The target was the Bacteriophage T5 Orf172 DNA-binding domain-containing protein from Kaumoebavirus.

Target sequence: MEYVYLVRKEIAAKEGAPVCKIGRTSGKPWNRVNTYGDCEIFFVWQVADSKAVERILKKEFRARFQSIKTFGNPQEDFAGDIEEMKKIFMNTVINSTSSTPST

Starting minibinder sequence: QLYIMPFGGMSTKEIKKIAKLFDKAEKSKDPKKKEKLEKKGMKELKKLPPEQQNAVYAMVTGEIPNADSLNRKALKYYKKLQ

The two are predicted to dock like this:
Amino acid sequence: MEYVYLVRKEIAAKEGAPVCKIGRTSGKPWNRVNTYGDCEIFFVWQVADSKAVERILKKEFRARFQSIKTFGNPQEDFAGDIEEMKKIFMNTVINSTSSTPST
Amino acid sequence: QLYIMPFGGMSTKEIKKIAKLFDKAEKSKDPKKKEKLEKKGMKELKKLPPEQQNAVYAMVTGEIPNADSLNRKALKYYKKLQ
């Protein structure tokens, strides 16, 4: 089973930084999310193709929010309005999964 | 096959305890120890608000209980955002 998620890492939460992370997994969602340390979890959503949905999510987030990549860290975070991130995440996932599957 | 786990900013600290119990149960070869650990995991899970219990169980075990109920809650929340 495959999932996409929206989380806020503990370091961002402690600093009051409006920063979130989008990710995907093909395993138990806990196994992936726990690797970030303590997190605030907003959504974990089952999808048919987590790679495709994550790609769409990051494209939408890059268009609307500030992309952050730290040197030596391949992970990408997003800064902006957390409530808008929640809305965009849900809308993007629902829109990308509501059509009939096709190649 | 689609569902939301709307944690509302739930911290992973409480989930970690539940996850450890179910992981130990999954790895146990002794049926009695496995049952004891699963019962303890369920006890901790039931301390959570009822609306979070199914989502947390799915998150830590990979099994999706009551998927239709989770999907209905997800669609309700989506409609509120509209």
């Amino acid at each position: 089973m495959e999932y996409v998620y929206l989380v806020r890492k503990e370091i961002a939460a402690k600093e009051g930084a409006p920063v979130c992370k989008i990710g995907r997994t093909s395993g138990k969602p806990w196994n992936r999310v726990n690797t970030y340390g303590d997190c605030e979890i907003f959504f974990v959503w089952q999808v048919a193709d987590s790679k495709a949905v994550e790609r769409i999510l990051k494209k939408e987030f890059r268009a609307r929010f500030q992309s952050i990549k730290t040197f030596g860290n391949p992970q990408e975070d997003f800064a902006g309005d957390i409530e808008e991130m929640k809305k965009i995440f849900m809308n993007t996932v629902i829109n990308s999964t509501s059509s009939t599957p096709s190649t | 096959q689609l569902y939301i786990m709307p944690f509302g900013g739930m911290s992973t600290k409480e989930i970690k305890k539940i996850a450890k119990l179910f992981d130990k149960a999954e790895k146990s070869k002794d049926p009695k120890k496995k049952e004891k650990l699963e019962k303890k995991g369920m006890k901790e899970l039931k301390k959570l608000p009822p609306e979070q219990q199914n989502a947390v169980y799915a998150m830590v075990t990979g099994e999706i209980p009551n998927a239709d109920s989770l999907n209905r809650k997800a669609l309700k929340y989506y409609k509120k955002l509209q």

All structures and outcomes described here were predicted by computation, and none was measured.

The first mutant was M5F+F7M+K16L+L81K. Binder M5 and F7 had formed backbone hydrogen bonds with target V44 and F42, K16 a salt bridge with target D38, and L81 a contact with target M90. Predicted binding was far lower, and the starting design remained the template. No reliable complex emerged, so the loss could not be traced to one substitution.

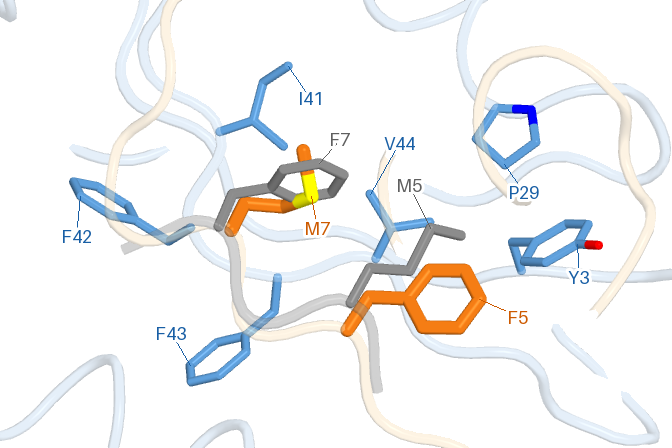
M5F and F7M near target Y3, I41, F42 and V44, with old side chains gray, new ones orange and target residues blue. Each close-up shows one of several predicted models, with close polar atoms joined by dashes; only those that persist from model to model count as bonds in the text.

Q1T+S11M+T12F+A19V altered two peripheral residues along with T12, which had hydrogen-bonded to target C39 and touched W30 and I41, and A19, which had also touched W30. When it was modeled, the complex was greatly destabilized. Its geometry was uncertain, but phenylalanine lacks threonine's hydroxyl and may have been too bulky for that site.

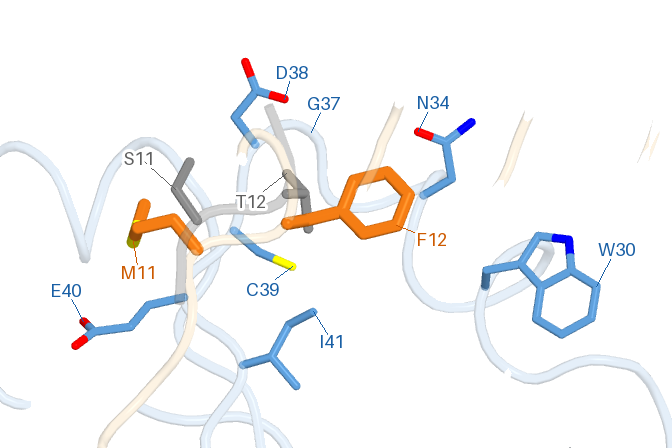
T12F and S11M near target W30, C39 and I41.

I4L+M59F changed two hydrophobic residues. I4 had rested against target W45, and M59 among target P29, W30, V33, I41 and V44. The pair appeared beneficial to predicted binding and became the template. L4 reached target F43 and M90 as well as W45, while F59 kept the methionine's partners. Leucine's wider reach and a rigid ring in a nonpolar pocket could each have helped.

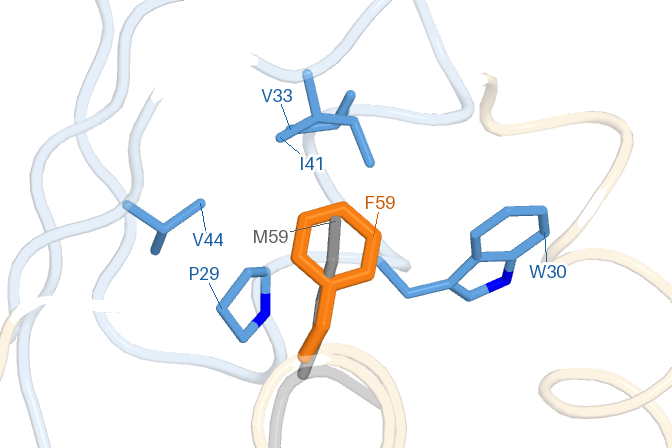
M59F among target P29, W30, V33, I41 and V44.

Y3F+D23Y+A58Y+F59E changed that pocket residue again, together with binder Y3, whose backbone had bonded to target Q46, and D23 and A58, which had grazed target K28 and P29. With these substitutions, binding was likely to be far poorer. The mutant could not be placed reliably, and burying a carboxylate in the pocket was a plausible cause.

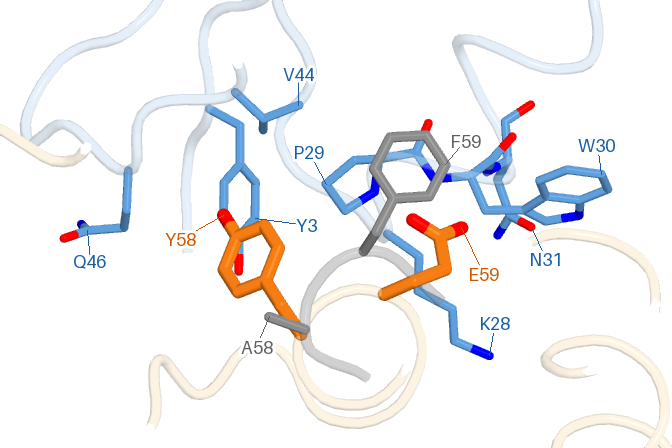
F59E and A58Y near target P29, W30 and V44, with the mutant laid onto the earlier design's pose.

In L4P+V60L, the replaced leucine had spanned target F43, W45 and M90, and the valine had lightly touched target K28 and W30. The prediction was reduced binding. L60 met W30 more fully, but P4 kept only W45. Proline, which lacks a backbone NH, may also have distorted the binder's strand.

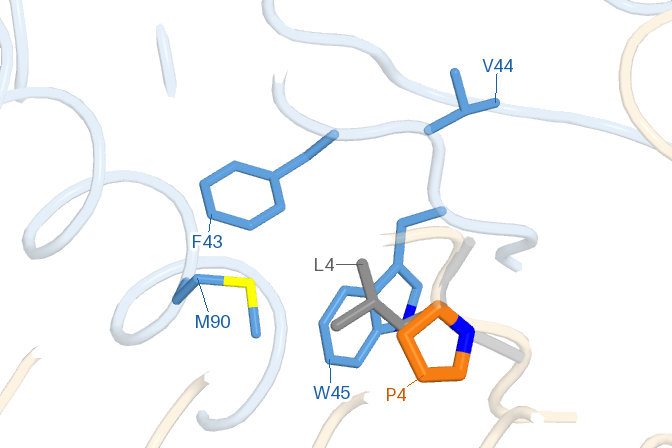
L4P beside target F43, W45 and M90.

D23T+E26K+F59L+L81I involved the peripheral D23, the salt bridge from E26 to target K28, the pocket residue, and L81, which had touched target K87 and M90. For this mutant, predicted binding was lower. K26 set a positive charge beside target K28, L59 retained only P29 and W30, and I81 only M90. Repulsion and an underfilled pocket were both likely contributors.

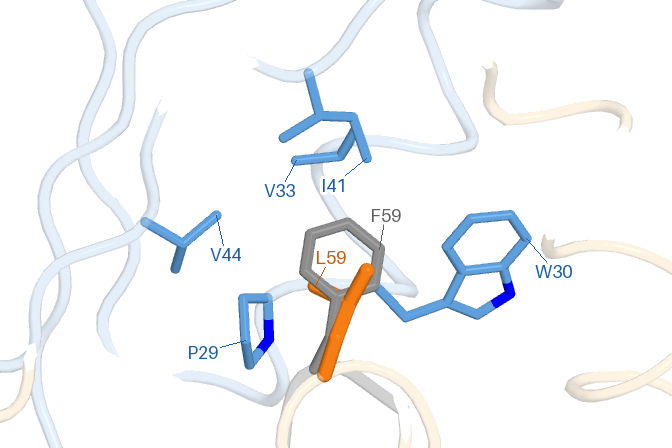
F59L among target P29, W30, V33, I41 and V44.

L4I+F59Y+Y78W+L81T varied the hydrophobic contacts at positions 4, 59 and 81, as well as Y78, which had lain against target M90 and I94 and hydrogen-bonded to N91. The modeled complex was strongly destabilized. With no dependable structure and several anchors changed at once, the cause remained open.

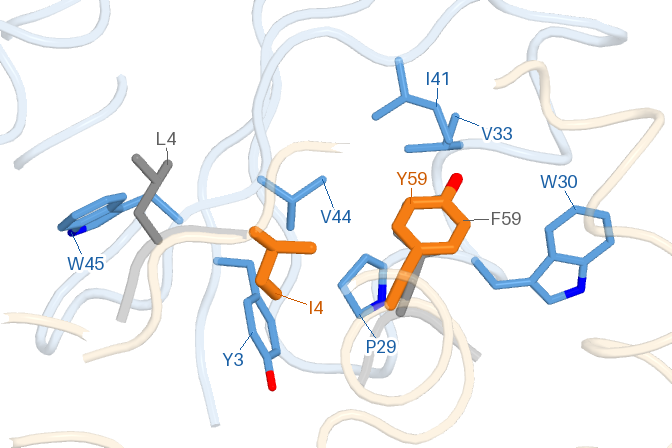
F59Y and L4I near target P29, W30, V44 and W45.

Q1M+F7L+K13A+A19S came next. Q1 had grazed target Q46, F7 had touched I41 and V44, K13 had formed salt bridges with E10 and D38, and A19 had met W30. The set appeared detrimental to predicted binding. S19 gained a hydrogen bond to target W30, but the salt bridges vanished and L7 lost both the side-chain contacts and the backbone bond to target F42. These losses probably outweighed the gain.

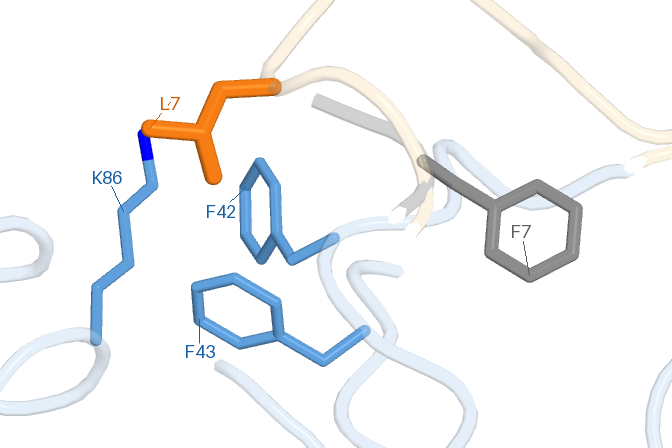
F7L near target F42, F43 and K86, with the old binder laid onto the new pose.

L2F+P6Y+F59Y+L81Q replaced L2, which had touched target T97, and P6, at the fringe of target F42 and F43, along with the pocket residue and L81. Binding was expected to be poorer. F2 reached target W45 and Y6 met F43, but Y59 lost V33 and Q81 lost M90. Added polarity at two nonpolar sites may have been the greater effect.

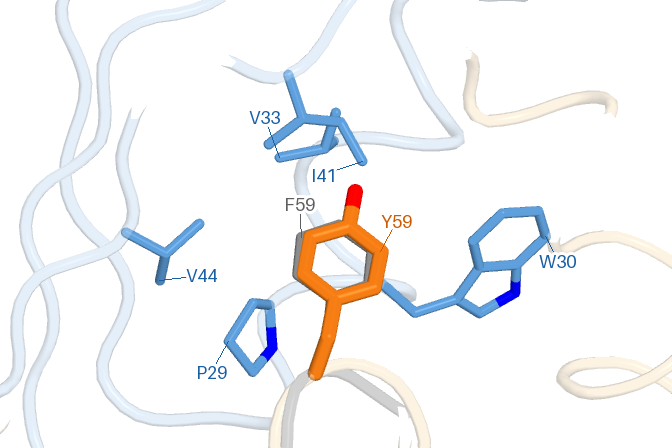
F59Y among target P29, W30, V33, I41 and V44.

L4V+A19V shortened the side chain spanning target F43, W45 and M90 and enlarged the one facing W30. The calculation pointed to reduced binding. V4 exchanged its former partners for packing and a backbone bond with target V44, suggesting that valine was too short. V19 still touched W30, though crowding there could not be excluded.

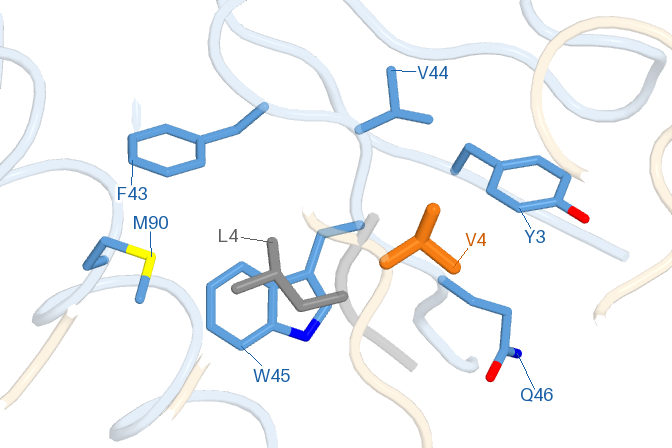
L4V near target F43, V44, W45 and M90.

A58Q+F59Y changed the alanine that had skimmed target P29 and the neighboring pocket residue. Predicted binding was much lower. Y59 kept all the phenylalanine's partners and Q58 reached target Y3, so these contacts did not explain the result. A buried hydroxyl or excess bulk at position 58 might have been responsible.

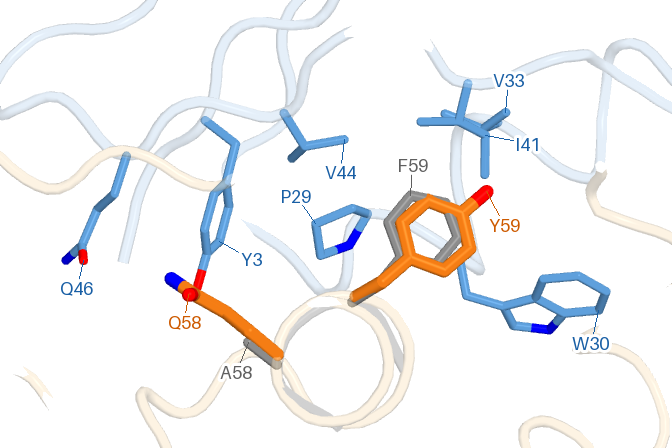
F59Y and A58Q near target Y3, P29, W30 and V44.

Y3E+T12E+I15M+V60H altered binder Y3, backbone-bonded to target Q46, and three residues around target W30. When it was modeled, the complex was severely destabilized and had no trustworthy arrangement. One possibility was that E12 placed a negative charge against nonpolar residues and close to target D38.

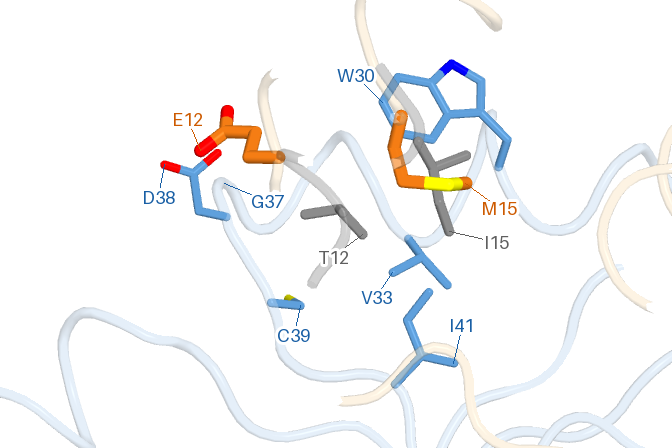
T12E and I15M near target W30, D38, C39 and I41, with the mutant laid onto the earlier design's pose.

L4I+M5F+F7Y+A74G changed the residues covering target Y3 and the stretch from I41 to W45, plus an alanine just within reach of target M90. It appeared inconsequential for predicted binding, and the template was kept. I4 retained only target W45, F5 held its backbone bond to V44, and Y7 and G74 made little or no contact. The thinner contacts did not account for the steady outcome, which suggested that neither L4I nor M5F alone explained the earlier collapses.

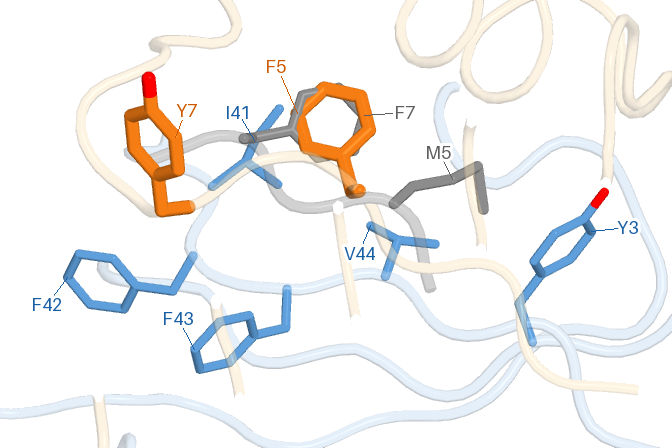
M5F and F7Y near target Y3, I41, F42, F43 and V44.

In L2N+P6V+E26D+E63G, L2 had touched target T97, P6 had skirted F42 and F43, E26 had paired with K28, and E63 had made no lasting contact. Binding was likely to be far better, and this mutant became the template. N2 formed a hydrogen bond involving the backbone with target Q46, V6 settled against F43, and D26 preserved the salt bridge, while G63 stayed off the target. Valine favors strands and restores a backbone NH, so better strand pairing was a reasonable inference, although no substitution was tested alone.

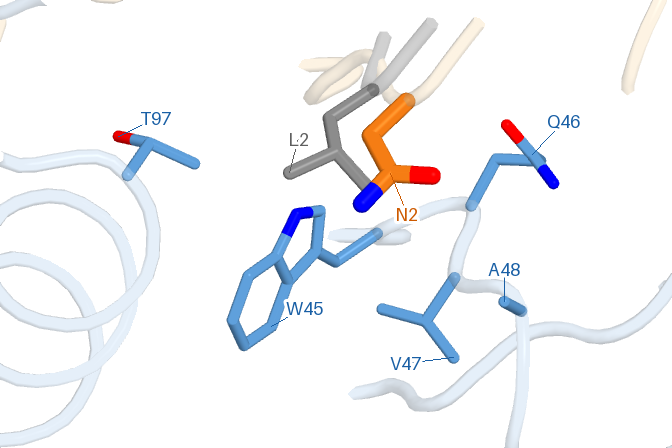
L2N near target W45, Q46, V47 and T97.

A19G+D23N+K29S+Y57W changed the alanine against target W30 and three residues that had no persistent target contact in the template. The prediction was enhanced binding, and all four were carried forward. N23 hydrogen-bonded to target K28 and N31, G19 only brushed W30, and binder V60 now rested on that ring. S29 and W57 remained away from the target. The new hydrogen bonds and extra room for W30 were plausible sources of the gain.

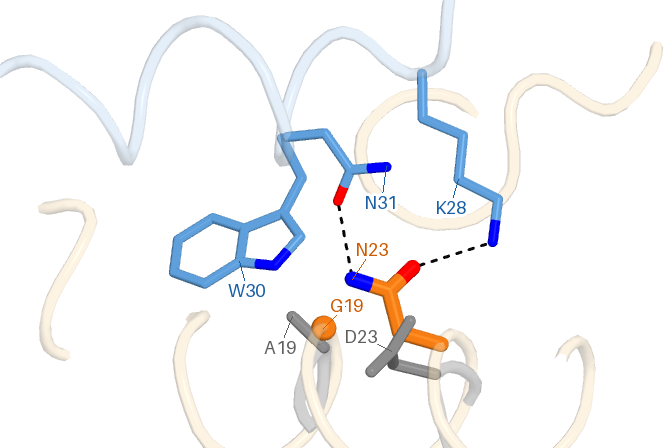
D23N and A19G near target K28, W30 and N31.

K16V+A58L+Y77F+L81F followed. K16 had lain along target W30 and paired with D38, A58 had grazed P29, Y77 had touched F43 and M90, and L81 had touched K86, K87 and M90. Predicted binding was far lower. V16 lost the salt bridge and most of its W30 contact, F77 lost M90, F81 lost K86, and L58 reached target Y3. Valine probably could replace neither lysine's length nor its charge, and bulk at position 58 was again suspect.

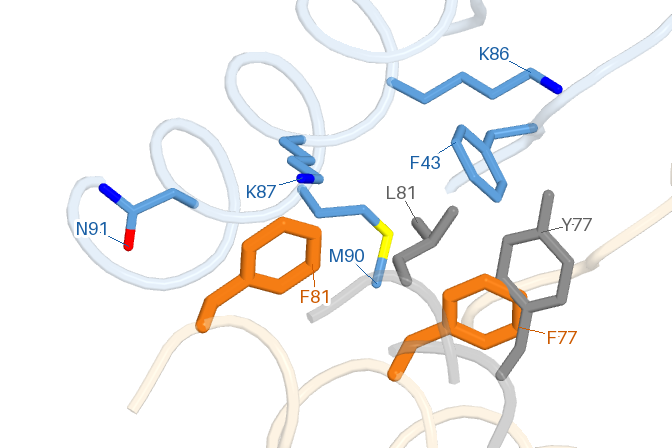
L81F and Y77F near target F43, K86, K87 and M90, with the old binder laid onto the new pose.

L4Q+M10Y+N23D+F59S replaced the hydrophobic anchors at positions 4 and 59, along with M10, backbone-bonded to target I41, and N23, bonded to target K28 and N31. The modeled complex was greatly destabilized and could not be positioned with confidence. Making both anchors polar was the likeliest reason.

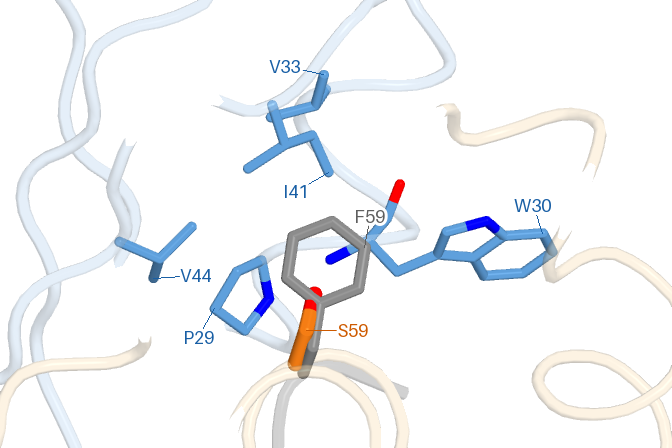
F59S among target P29, W30, V33, I41 and V44.

The best design therefore combined I4L+M59F, L2N+P6V+E26D+E63G and A19G+D23N+K29S+Y57W. It had a confidently modeled interface and far better predicted binding than the start.

Final sequence: QNYLMVFGGMSTKEIKKIGKLFNKADKSSDPKKKEKLEKKGMKELKKLPPEQQNAVWAFVTGGIPNADSLNRKALKYYKKLQ

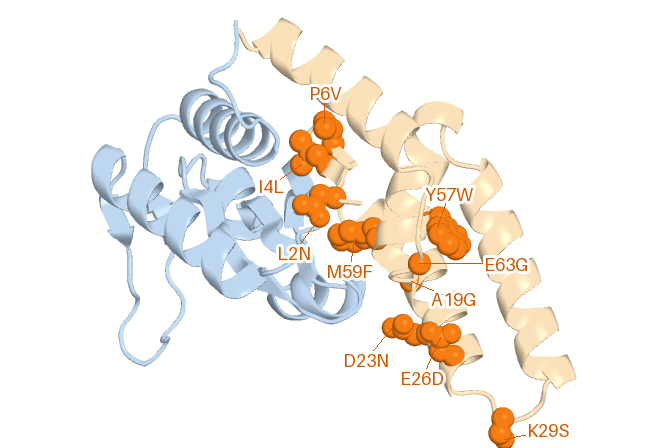
The whole final complex, with the target pale blue, the binder pale orange and side chains differing from the start shown as orange spheres.

Overall, the predictions favored a binder whose strand and adjoining loop paired through the backbone with target I41 to Q46, with leucine at position 4 and valine at position 6 covering the F43 face. They favored phenylalanine at position 59, in the pocket formed by target P29, W30, V33, I41 and V44. Around target W30, the preferred residues were threonine at 12, a long, positive lysine at 16 reaching target D38, and a very small residue at 19. Asparagine at 23 and an acid at 26 suited target K28, while Y77, Y78 and L81 of the binder covered the helix bearing target M90.

Since substitutions were always made in groups, the warnings were inferences. The predictions disfavored smaller or more polar residues at 59, even tyrosine, as well as proline, valine or glutamine at 4, bulk or charge at 12, anything larger than alanine at 58, a positive charge at 26, and replacement of the leucine at 81.